# Substitutions in an antibody Fv modelled against a DUF2442 protein

The target was a bacterial DUF2442 domain-containing protein.

Target sequence: MIFHKIKNVKAMDNLILKIIFENEEVRYYDVKNLICEHKDFEILKDINLFTLVKVDTGGYGISWNDELDISCNTLYYSHYSPS

Starting Fv, with heavy (H:) and light (L:) chains each numbered sequentially: VH: EVKLHQSGAELVNPGASVKISCKAPGYSFAFHNIEWVKQRPGHGLEWIGEILPYPGFINYNEKFKDKATFTADTSSNTAYMQLSSLTSDDSAVYYCAKQPLLYWGQGTTVTVSS VL: DIELTQSPSSMYASLGERVTITCKASQDIDDFLNWFQQKPGKSPKTLIYHTDNLLDGVPSRFSGSGSGQDYSLIISSLEFEDMGIYYCLQDYGLPWTFGGGTKLELK

Co-folded model of the target and the binder:
Amino acid sequence: MIFHKIKNVKAMDNLILKIIFENEEVRYYDVKNLICEHKDFEILKDINLFTLVKVDTGGYGISWNDELDISCNTLYYSHYSPS
Amino acid sequence: EVKLHQSGAELVNPGASVKISCKAPGYSFAFHNIEWVKQRPGHGLEWIGEILPYPGFINYNEKFKDKATFTADTSSNTAYMQLSSLTSDDSAVYYCAKQPLLYWGQGTTVTVSS
Amino acid sequence: DIELTQSPSSMYASLGERVTITCKASQDIDDFLNWFQQKPGKSPKTLIYHTDNLLDGVPSRFSGSGSGQDYSLIISSLEFEDMGIYYCLQDYGLPWTFGGGTKLELK
Repeated sequence: MIFHKIKNVKAMDNLILKIIFENEEVRYYDVKNLICEHKDFEILKDINLFTLVKVDTGGYGISWNDELDISCNTLYYSHYSPS
Repeated sequence: EVKLHQSGAELVNPGASVKISCKAPGYSFAFHNIEWVKQRPGHGLEWIGEILPYPGFINYNEKFKDKATFTADTSSNTAYMQLSSLTSDDSAVYYCAKQPLLYWGQGTTVTVSS
Repeated sequence: DIELTQSPSSMYASLGERVTITCKASQDIDDFLNWFQQKPGKSPKTLIYHTDNLLDGVPSRFSGSGSGQDYSLIISSLEFEDMGIYYCLQDYGLPWTFGGGTKLELK
């Protein structure tokens, strides 16, 4: 599959991410569903960790730390997004 | 830096199957493409295909679609590649990689006895 | 499939020399060209992604250039640790394909 690379990510209120892709598409993601389905992401309820999100090298994903990251294609095709 | 850990070397008979594991450290396994690559001396590198466990996509290189089968176990953060109907042409080093070939596993050598 | 033709297949170079390795694609790949190094008995190590972006921890003597079908990896001043085989890879279109490799040896 082609890579829908990420240009920028911003942590918003209520565990929402704003993601800008390299093609300038903007998508908002509600991380609460991710946390509900995947226990390892529960630590993102800590706002100090949640706001540390950064775009990975090459735009291939986003990371909060060395253990918690999500690829650009998961974010692009994911059903975790608020509509 | 993310490091992938692969299962150990395999010595197998022709016609058998082998299953190679690839474990990613951390908790984000399901949310990344895992790429599989074959390397033989004198034949270079070949992309076998990829798996994205969430939301659930598999792409095989057409050349390998009848040879390789990808699975994943999200509870153990492990991807698997099964190679079937082994022949001497399948003797190679097999790599998994994450974040499209940016972080490689250590490789798994498969030797098909003649 | 998109073919990558890598040149030269092997070369000898001296310490401190400028080394250039080329990769030509069979079609325009829109800068989706990556470079990696492999030392004997080791896993590949990615050096450069998307034509000219150096991966963290890769020495600044490595650089990439190119566009369209024509791409190059450049080592500005060769060091002993740079010996190995260099591969290009396109991630523009499926299936992903690799160049044939360039073996770099100390003269």

All structures and effects on binding were computed, so they are plausible estimates rather than measurements.

## H:P55V/H:K98R

The mutant H:P55V/H:K98R was predicted to bind more weakly than the starting design, the first reference. H:Pro55 in CDR-H2 had rested against target Tyr77, whereas H:Lys98 had no stable target contact. The mutant could not be placed reliably; losing proline's backbone constraint may have mattered, but neither substitution was isolated.

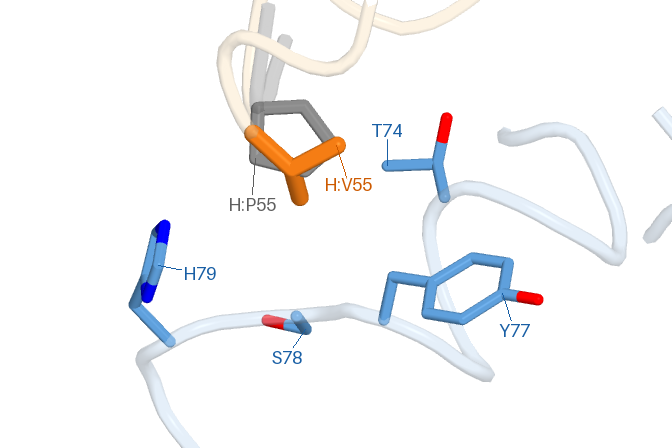
H:P55V near target Thr74, Tyr77, Ser78 and His79, with the old side chain gray, the new one orange and target residues blue. These views use one predicted model apiece and draw its polar contacts as dashes; some don't hold up in repeat predictions, and the text doesn't count them.

## H:G26R/L:Y49E

H:G26R/L:Y49E also scored below the reference. H:Gly26 had made no lasting contact, while the framework residue L:Tyr49 had packed against target Thr57. The mutant's binding mode was uncertain, and either restricting a flexible glycine or exchanging a ring for a charge could have been responsible.

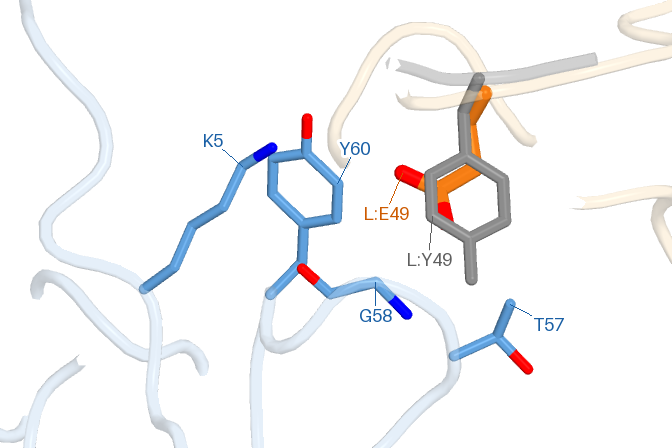
L:Y49E with target Lys5, Thr57, Gly58 and Tyr60.

## H:P100L

H:P100L was predicted to impair binding. H:Pro100 in CDR-H3 had lain against target Tyr60, and leucine gave no dependable model of the complex. Since both residues are nonpolar, the extra bulk or altered loop shape was a plausible cause.

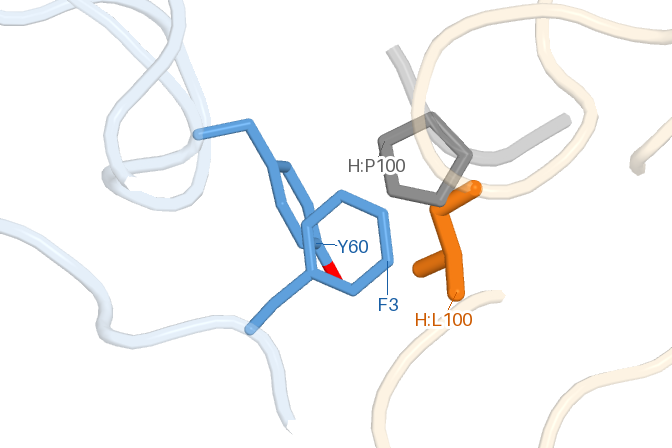
H:P100L beside target Phe3 and Tyr60.

## L:N34D/L:D56I

With L:N34D/L:D56I, the Fv was less likely to bind, by the model. Neither original residue, in CDR-L1 and CDR-L2 respectively, had consistently touched the target, and the mutant's placement was unresolved. Contacts did not explain this result.

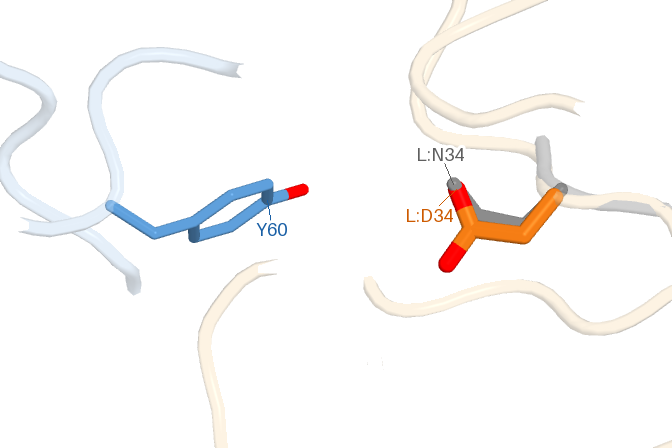
L:N34D near target Tyr60, with the mutant laid onto the reference pose.

## L:H50D

L:H50D was predicted to be deleterious. L:His50 in CDR-L2 had only grazed target Lys5. Although aspartate might in principle pair with that lysine, no reliable complex emerged, suggesting that a nearby opposite charge did not make up for the lost imidazole ring.

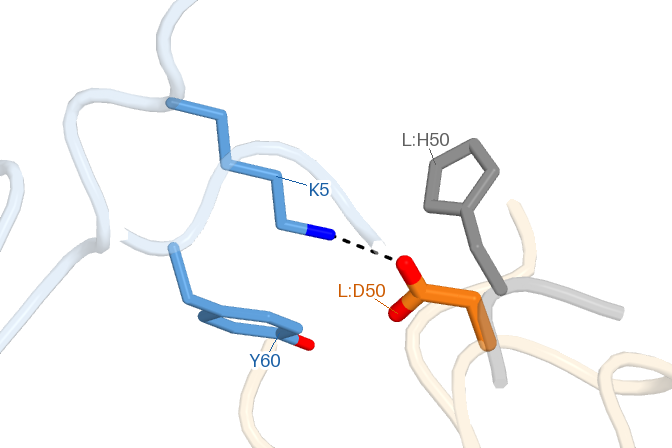
L:H50D beside target Lys5 and Tyr60.

## H:L52Y

For H:L52Y, predicted binding was much weaker. H:Leu52 in CDR-H2 had fitted against target Met1 and Asn73, and the mutant had no well-defined pose. A site suited to leucine's branched aliphatic shape may have been unable to accommodate a long, rigid ring.

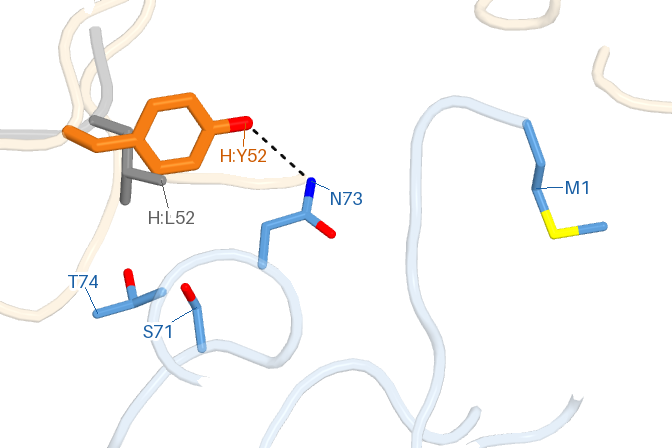
H:L52Y among target Met1, Ser71, Asn73 and Thr74.

## H:P100A/H:L101M

H:P100A/H:L101M was predicted to be essentially neutral and was not retained. H:Ala100 kept proline's contact with target Tyr60 and added Phe3, while position 101 made no stable contact as either residue. H:Asn33 also gained packing against target Phe3, and H:Gln99 against Tyr60, without net benefit. Set beside the leucine mutant, this suggested that compactness at position 100 mattered more than proline itself.

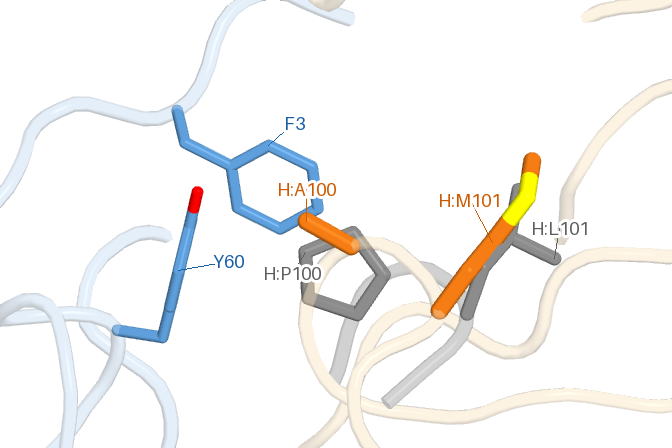
H:P100A/H:L101M with target Phe3 and Tyr60.

## H:E50L/H:Y54G

H:E50L/H:Y54G scored far below the reference. In CDR-H2, H:Glu50 had hydrogen-bonded to the backbone of target Met1, and H:Tyr54 had packed against Tyr80 while bonding to Thr74 through its own backbone. The mutant could not be positioned with confidence. Leucine lacks a side-chain acceptor and glycine lacks a ring, so either loss may have contributed.

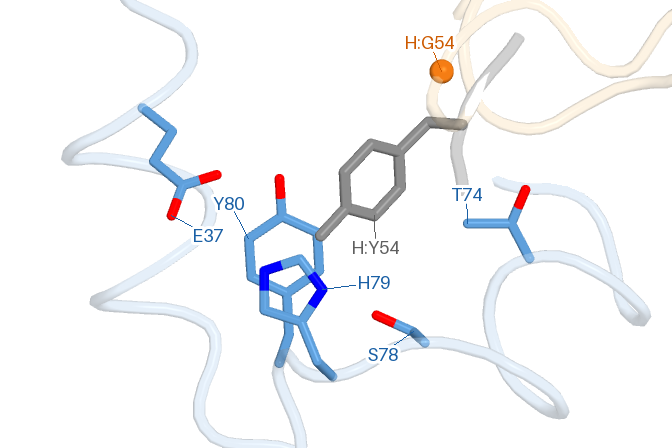
H:Y54G near target Glu37, Thr74, Ser78, His79 and Tyr80, with the mutant laid onto the reference pose.

## H:N33L

H:N33L was predicted to impair binding severely. H:Asn33 in CDR-H1 had only brushed target Met1 and Asn73, yet its replacement left the complex poorly defined. Leucine is similar in size but cannot hydrogen-bond through its side chain, so the site probably preferred a polar group.

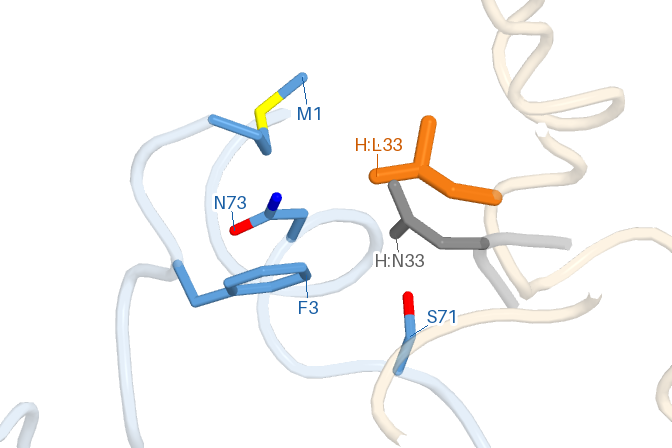
H:N33L with target Met1, Phe3, Ser71 and Asn73.

## H:N33Q/L:D91N

H:N33Q/L:D91N was predicted to improve binding greatly and became the reference. Where asparagine had made glancing contacts, H:Gln33 packed against target Met1 and hydrogen-bonded to Asn73. In CDR-L3, L:Asp91 had scarcely reached target Phe3 and Tyr60, whereas L:Asn91 packed against Phe3. An extra methylene plausibly brought the heavy-chain amide within bonding range, and a neutral amide may have suited the aromatic surface better than a carboxylate. Their separate contributions remained unknown.

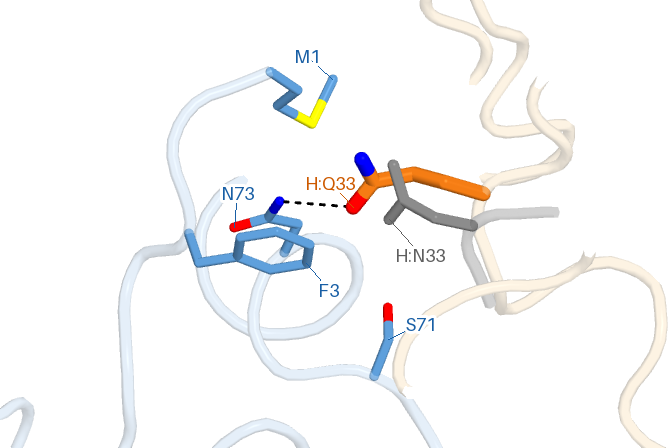
H:N33Q with target Met1, Phe3, Ser71 and Asn73.

## H:F31V/H:H32Y

H:F31V/H:H32Y made the Fv far less likely to bind, by the model, than the new reference. H:Phe31 in CDR-H1 had nestled among target Leu34, His38, Phe41, Ile70 and Thr74, its backbone bonded to Ser71 and Thr74. H:His32 had lain against target Asp69 and Ser71. No trustworthy pose was obtained; valine may have underfilled the largely hydrophobic pocket, or tyrosine may have crowded the adjoining strand.

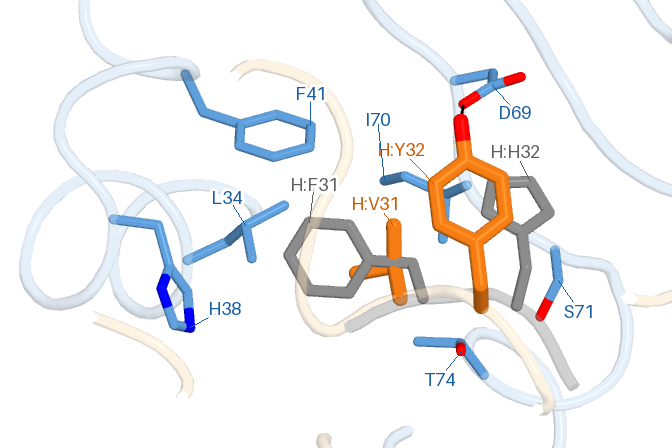
H:F31V/H:H32Y among target Leu34, His38, Phe41, Asp69, Ile70, Ser71 and Thr74.

## H:P55R/L:L94R

For H:P55R/L:L94R, predicted binding fell sharply. H:Pro55 had contacted target Tyr77, and L:Leu94 in CDR-L3 had contacted Met1. The mutant's orientation was uncertain, but both substitutions put a long, charged side chain at a nonpolar contact, where shedding water would presumably be costly.

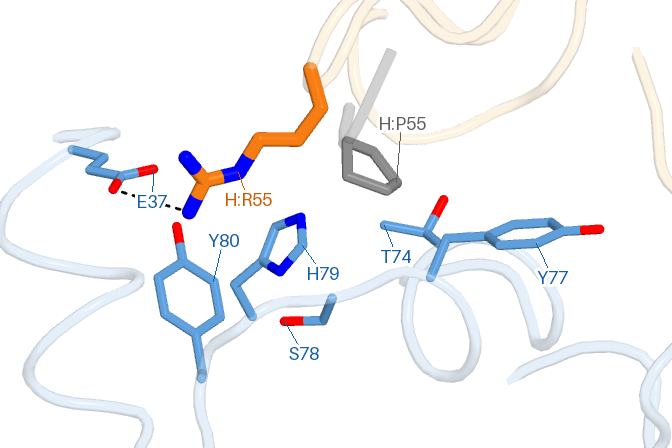
H:P55R near target Glu37, Thr74, Tyr77, Ser78, His79 and Tyr80.

## H:L52T/H:P55V

H:L52T/H:P55V was predicted to be strongly deleterious. The original residues had covered target Met1 and Asn73 (H:Leu52) and Tyr77 (H:Pro55), and the mutant yielded no convincing arrangement. Threonine may have been too short and polar, although H:P55V had already appeared in a lower-scoring mutant and could have shared the blame.

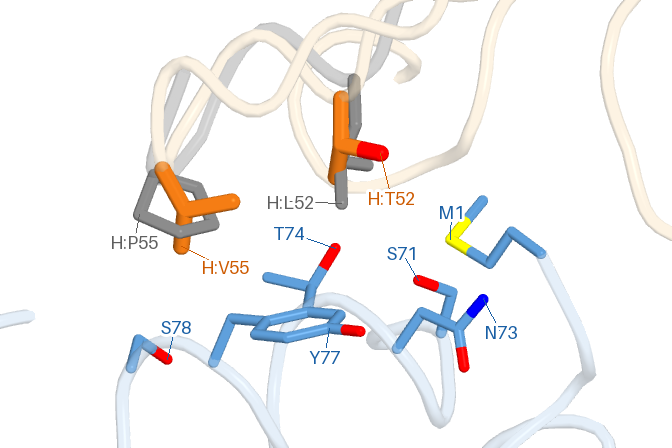
H:L52T/H:P55V with target Met1, Ser71, Asn73, Thr74, Tyr77 and Ser78.

## H:Q33P/H:Q99E

H:Q33P/H:Q99E scored well below the reference, by a wide margin. H:Gln33 had engaged target Met1 and Asn73, and H:Gln99 in CDR-H3 had packed against Phe3. The complex could not be modelled reliably. Proline removed the amide that bonded to Asn73, and glutamate brought charge to an aromatic contact; either could have been costly.

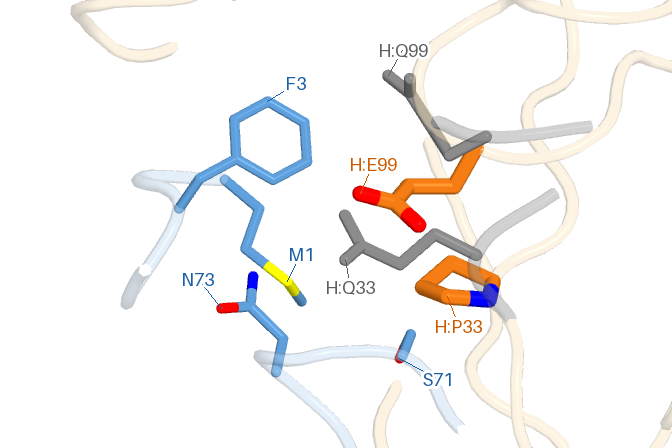
H:Q33P/H:Q99E with target Met1, Phe3, Ser71 and Asn73.

## H:Y27R

H:Y27R was predicted to be beneficial and was carried forward in the next reference. H:Tyr27 in CDR-H1 had packed against target Asp40, Glu67 and Leu68. Arginine preserved the Asp40 and Leu68 contacts and formed a salt bridge with Glu67. Charge complementarity with this acidic patch probably explained the gain, which came despite H:Glu50 losing its packing against target Met1.

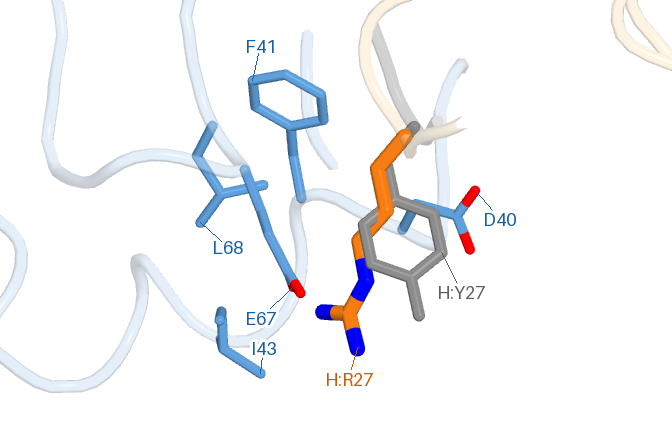
H:Y27R near target Asp40, Phe41, Ile43, Glu67 and Leu68.

## H:R27W/H:P100F

H:R27W/H:P100F was predicted to weaken binding greatly. H:Trp27 touched the same target residues as arginine but lacked the Glu67 salt bridge. H:Phe100 extended proline's Tyr60 contact to target Phe3 and Cys72. Elsewhere, H:Glu50 gained packing against target Met1 and L:Tyr49 against Tyr60, but H:Gln99 lost Phe3, L:Trp96 lost Met1, and L:His50 lost a hydrogen bond to Tyr60. The missing charge and displacement of neighbours by the larger ring at position 100 were both plausible causes.

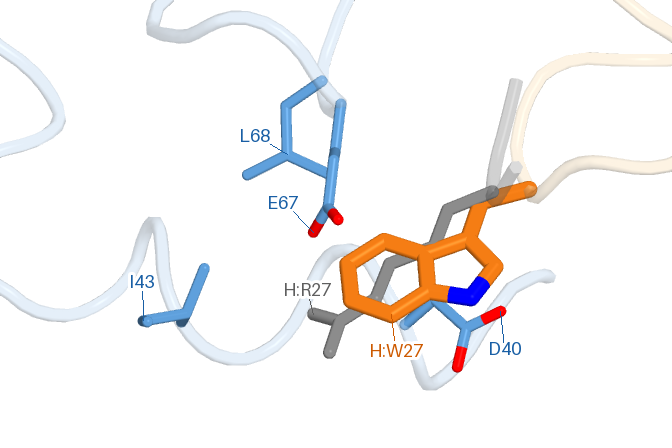
H:R27W beside target Asp40, Ile43, Glu67 and Leu68.

## H:F31Y/L:Y92F

With H:F31Y/L:Y92F, predicted binding was much weaker. H:Tyr31 retained phenylalanine's packing and backbone bonds and added a hydrogen bond to target His38. Position 92 in CDR-L3 only skimmed target Ile2 with either ring. However, H:Arg27 lost contact with target Leu68, and L:His50 no longer bonded to Tyr60. Burying a hydroxyl in the pocket may have been unfavorable, but the contacts did not fully explain so large a decline, and neither substitution was tested alone.

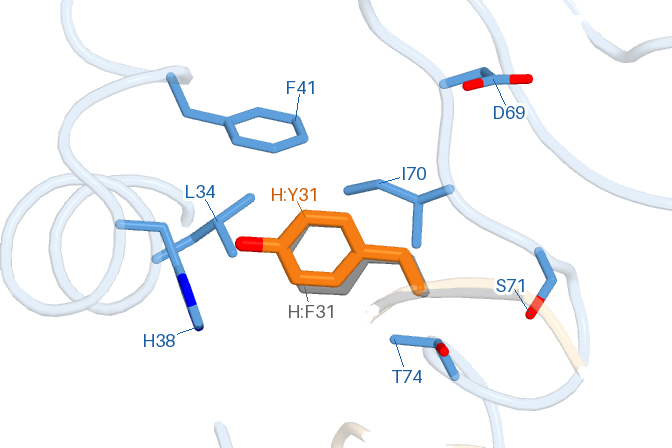
H:F31Y among target Leu34, His38, Phe41, Asp69, Ile70, Ser71 and Thr74.

## The resulting design

The best design carried H:Y27R/H:N33Q/L:D91N and scored far above the starting Fv, with moderate confidence in its predicted interface.

Final sequence: VH: EVKLHQSGAELVNPGASVKISCKAPGRSFAFHQIEWVKQRPGHGLEWIGEILPYPGFINYNEKFKDKATFTADTSSNTAYMQLSSLTSDDSAVYYCAKQPLLYWGQGTTVTVSS VL: DIELTQSPSSMYASLGERVTITCKASQDIDDFLNWFQQKPGKSPKTLIYHTDNLLDGVPSRFSGSGSGQDYSLIISSLEFEDMGIYYCLQNYGLPWTFGGGTKLELK

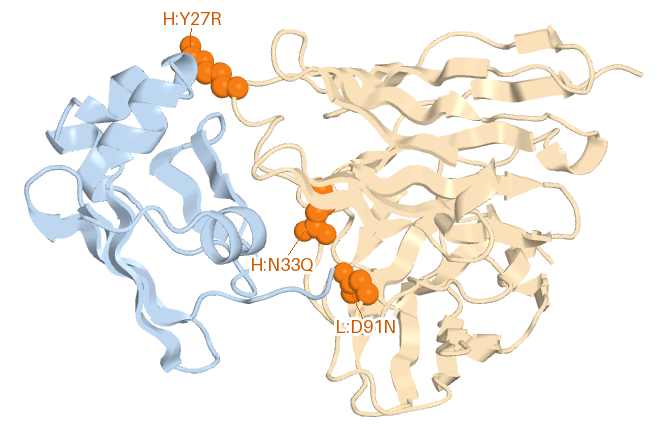
The final complex, with the target pale blue, the binder pale orange and side chains differing from the start shown as orange spheres.

## What the predictions favored

The modelled interface centred on CDR-H1. The predictions favored phenylalanine at H:31, in the pocket around target Leu34, Phe41 and Ile70, with H:Ser28 and H:His32 hydrogen-bonding to the neighbouring Asp69. At H:27 they favored a long, positive side chain reaching target Glu67. Neutral amides at H:33 and L:91, reaching target Asn73 and Phe3 respectively, gave the largest predicted gain as a pair.

The supporting contacts appeared best preserved: H:Glu50, H:Leu52 and L:Leu94 at target Met1, H:Tyr54 at Tyr80, H:Pro55 at Tyr77, and L:His50 with a compact proline or alanine at H:100 against Tyr60. Much of this evidence came from paired substitutions. On that basis, the predictions argued against bulkier residues at H:52 or H:100, nonpolar residues at H:33, and new charges on nonpolar contacts. Additional contacts alone did not ensure stronger predicted binding.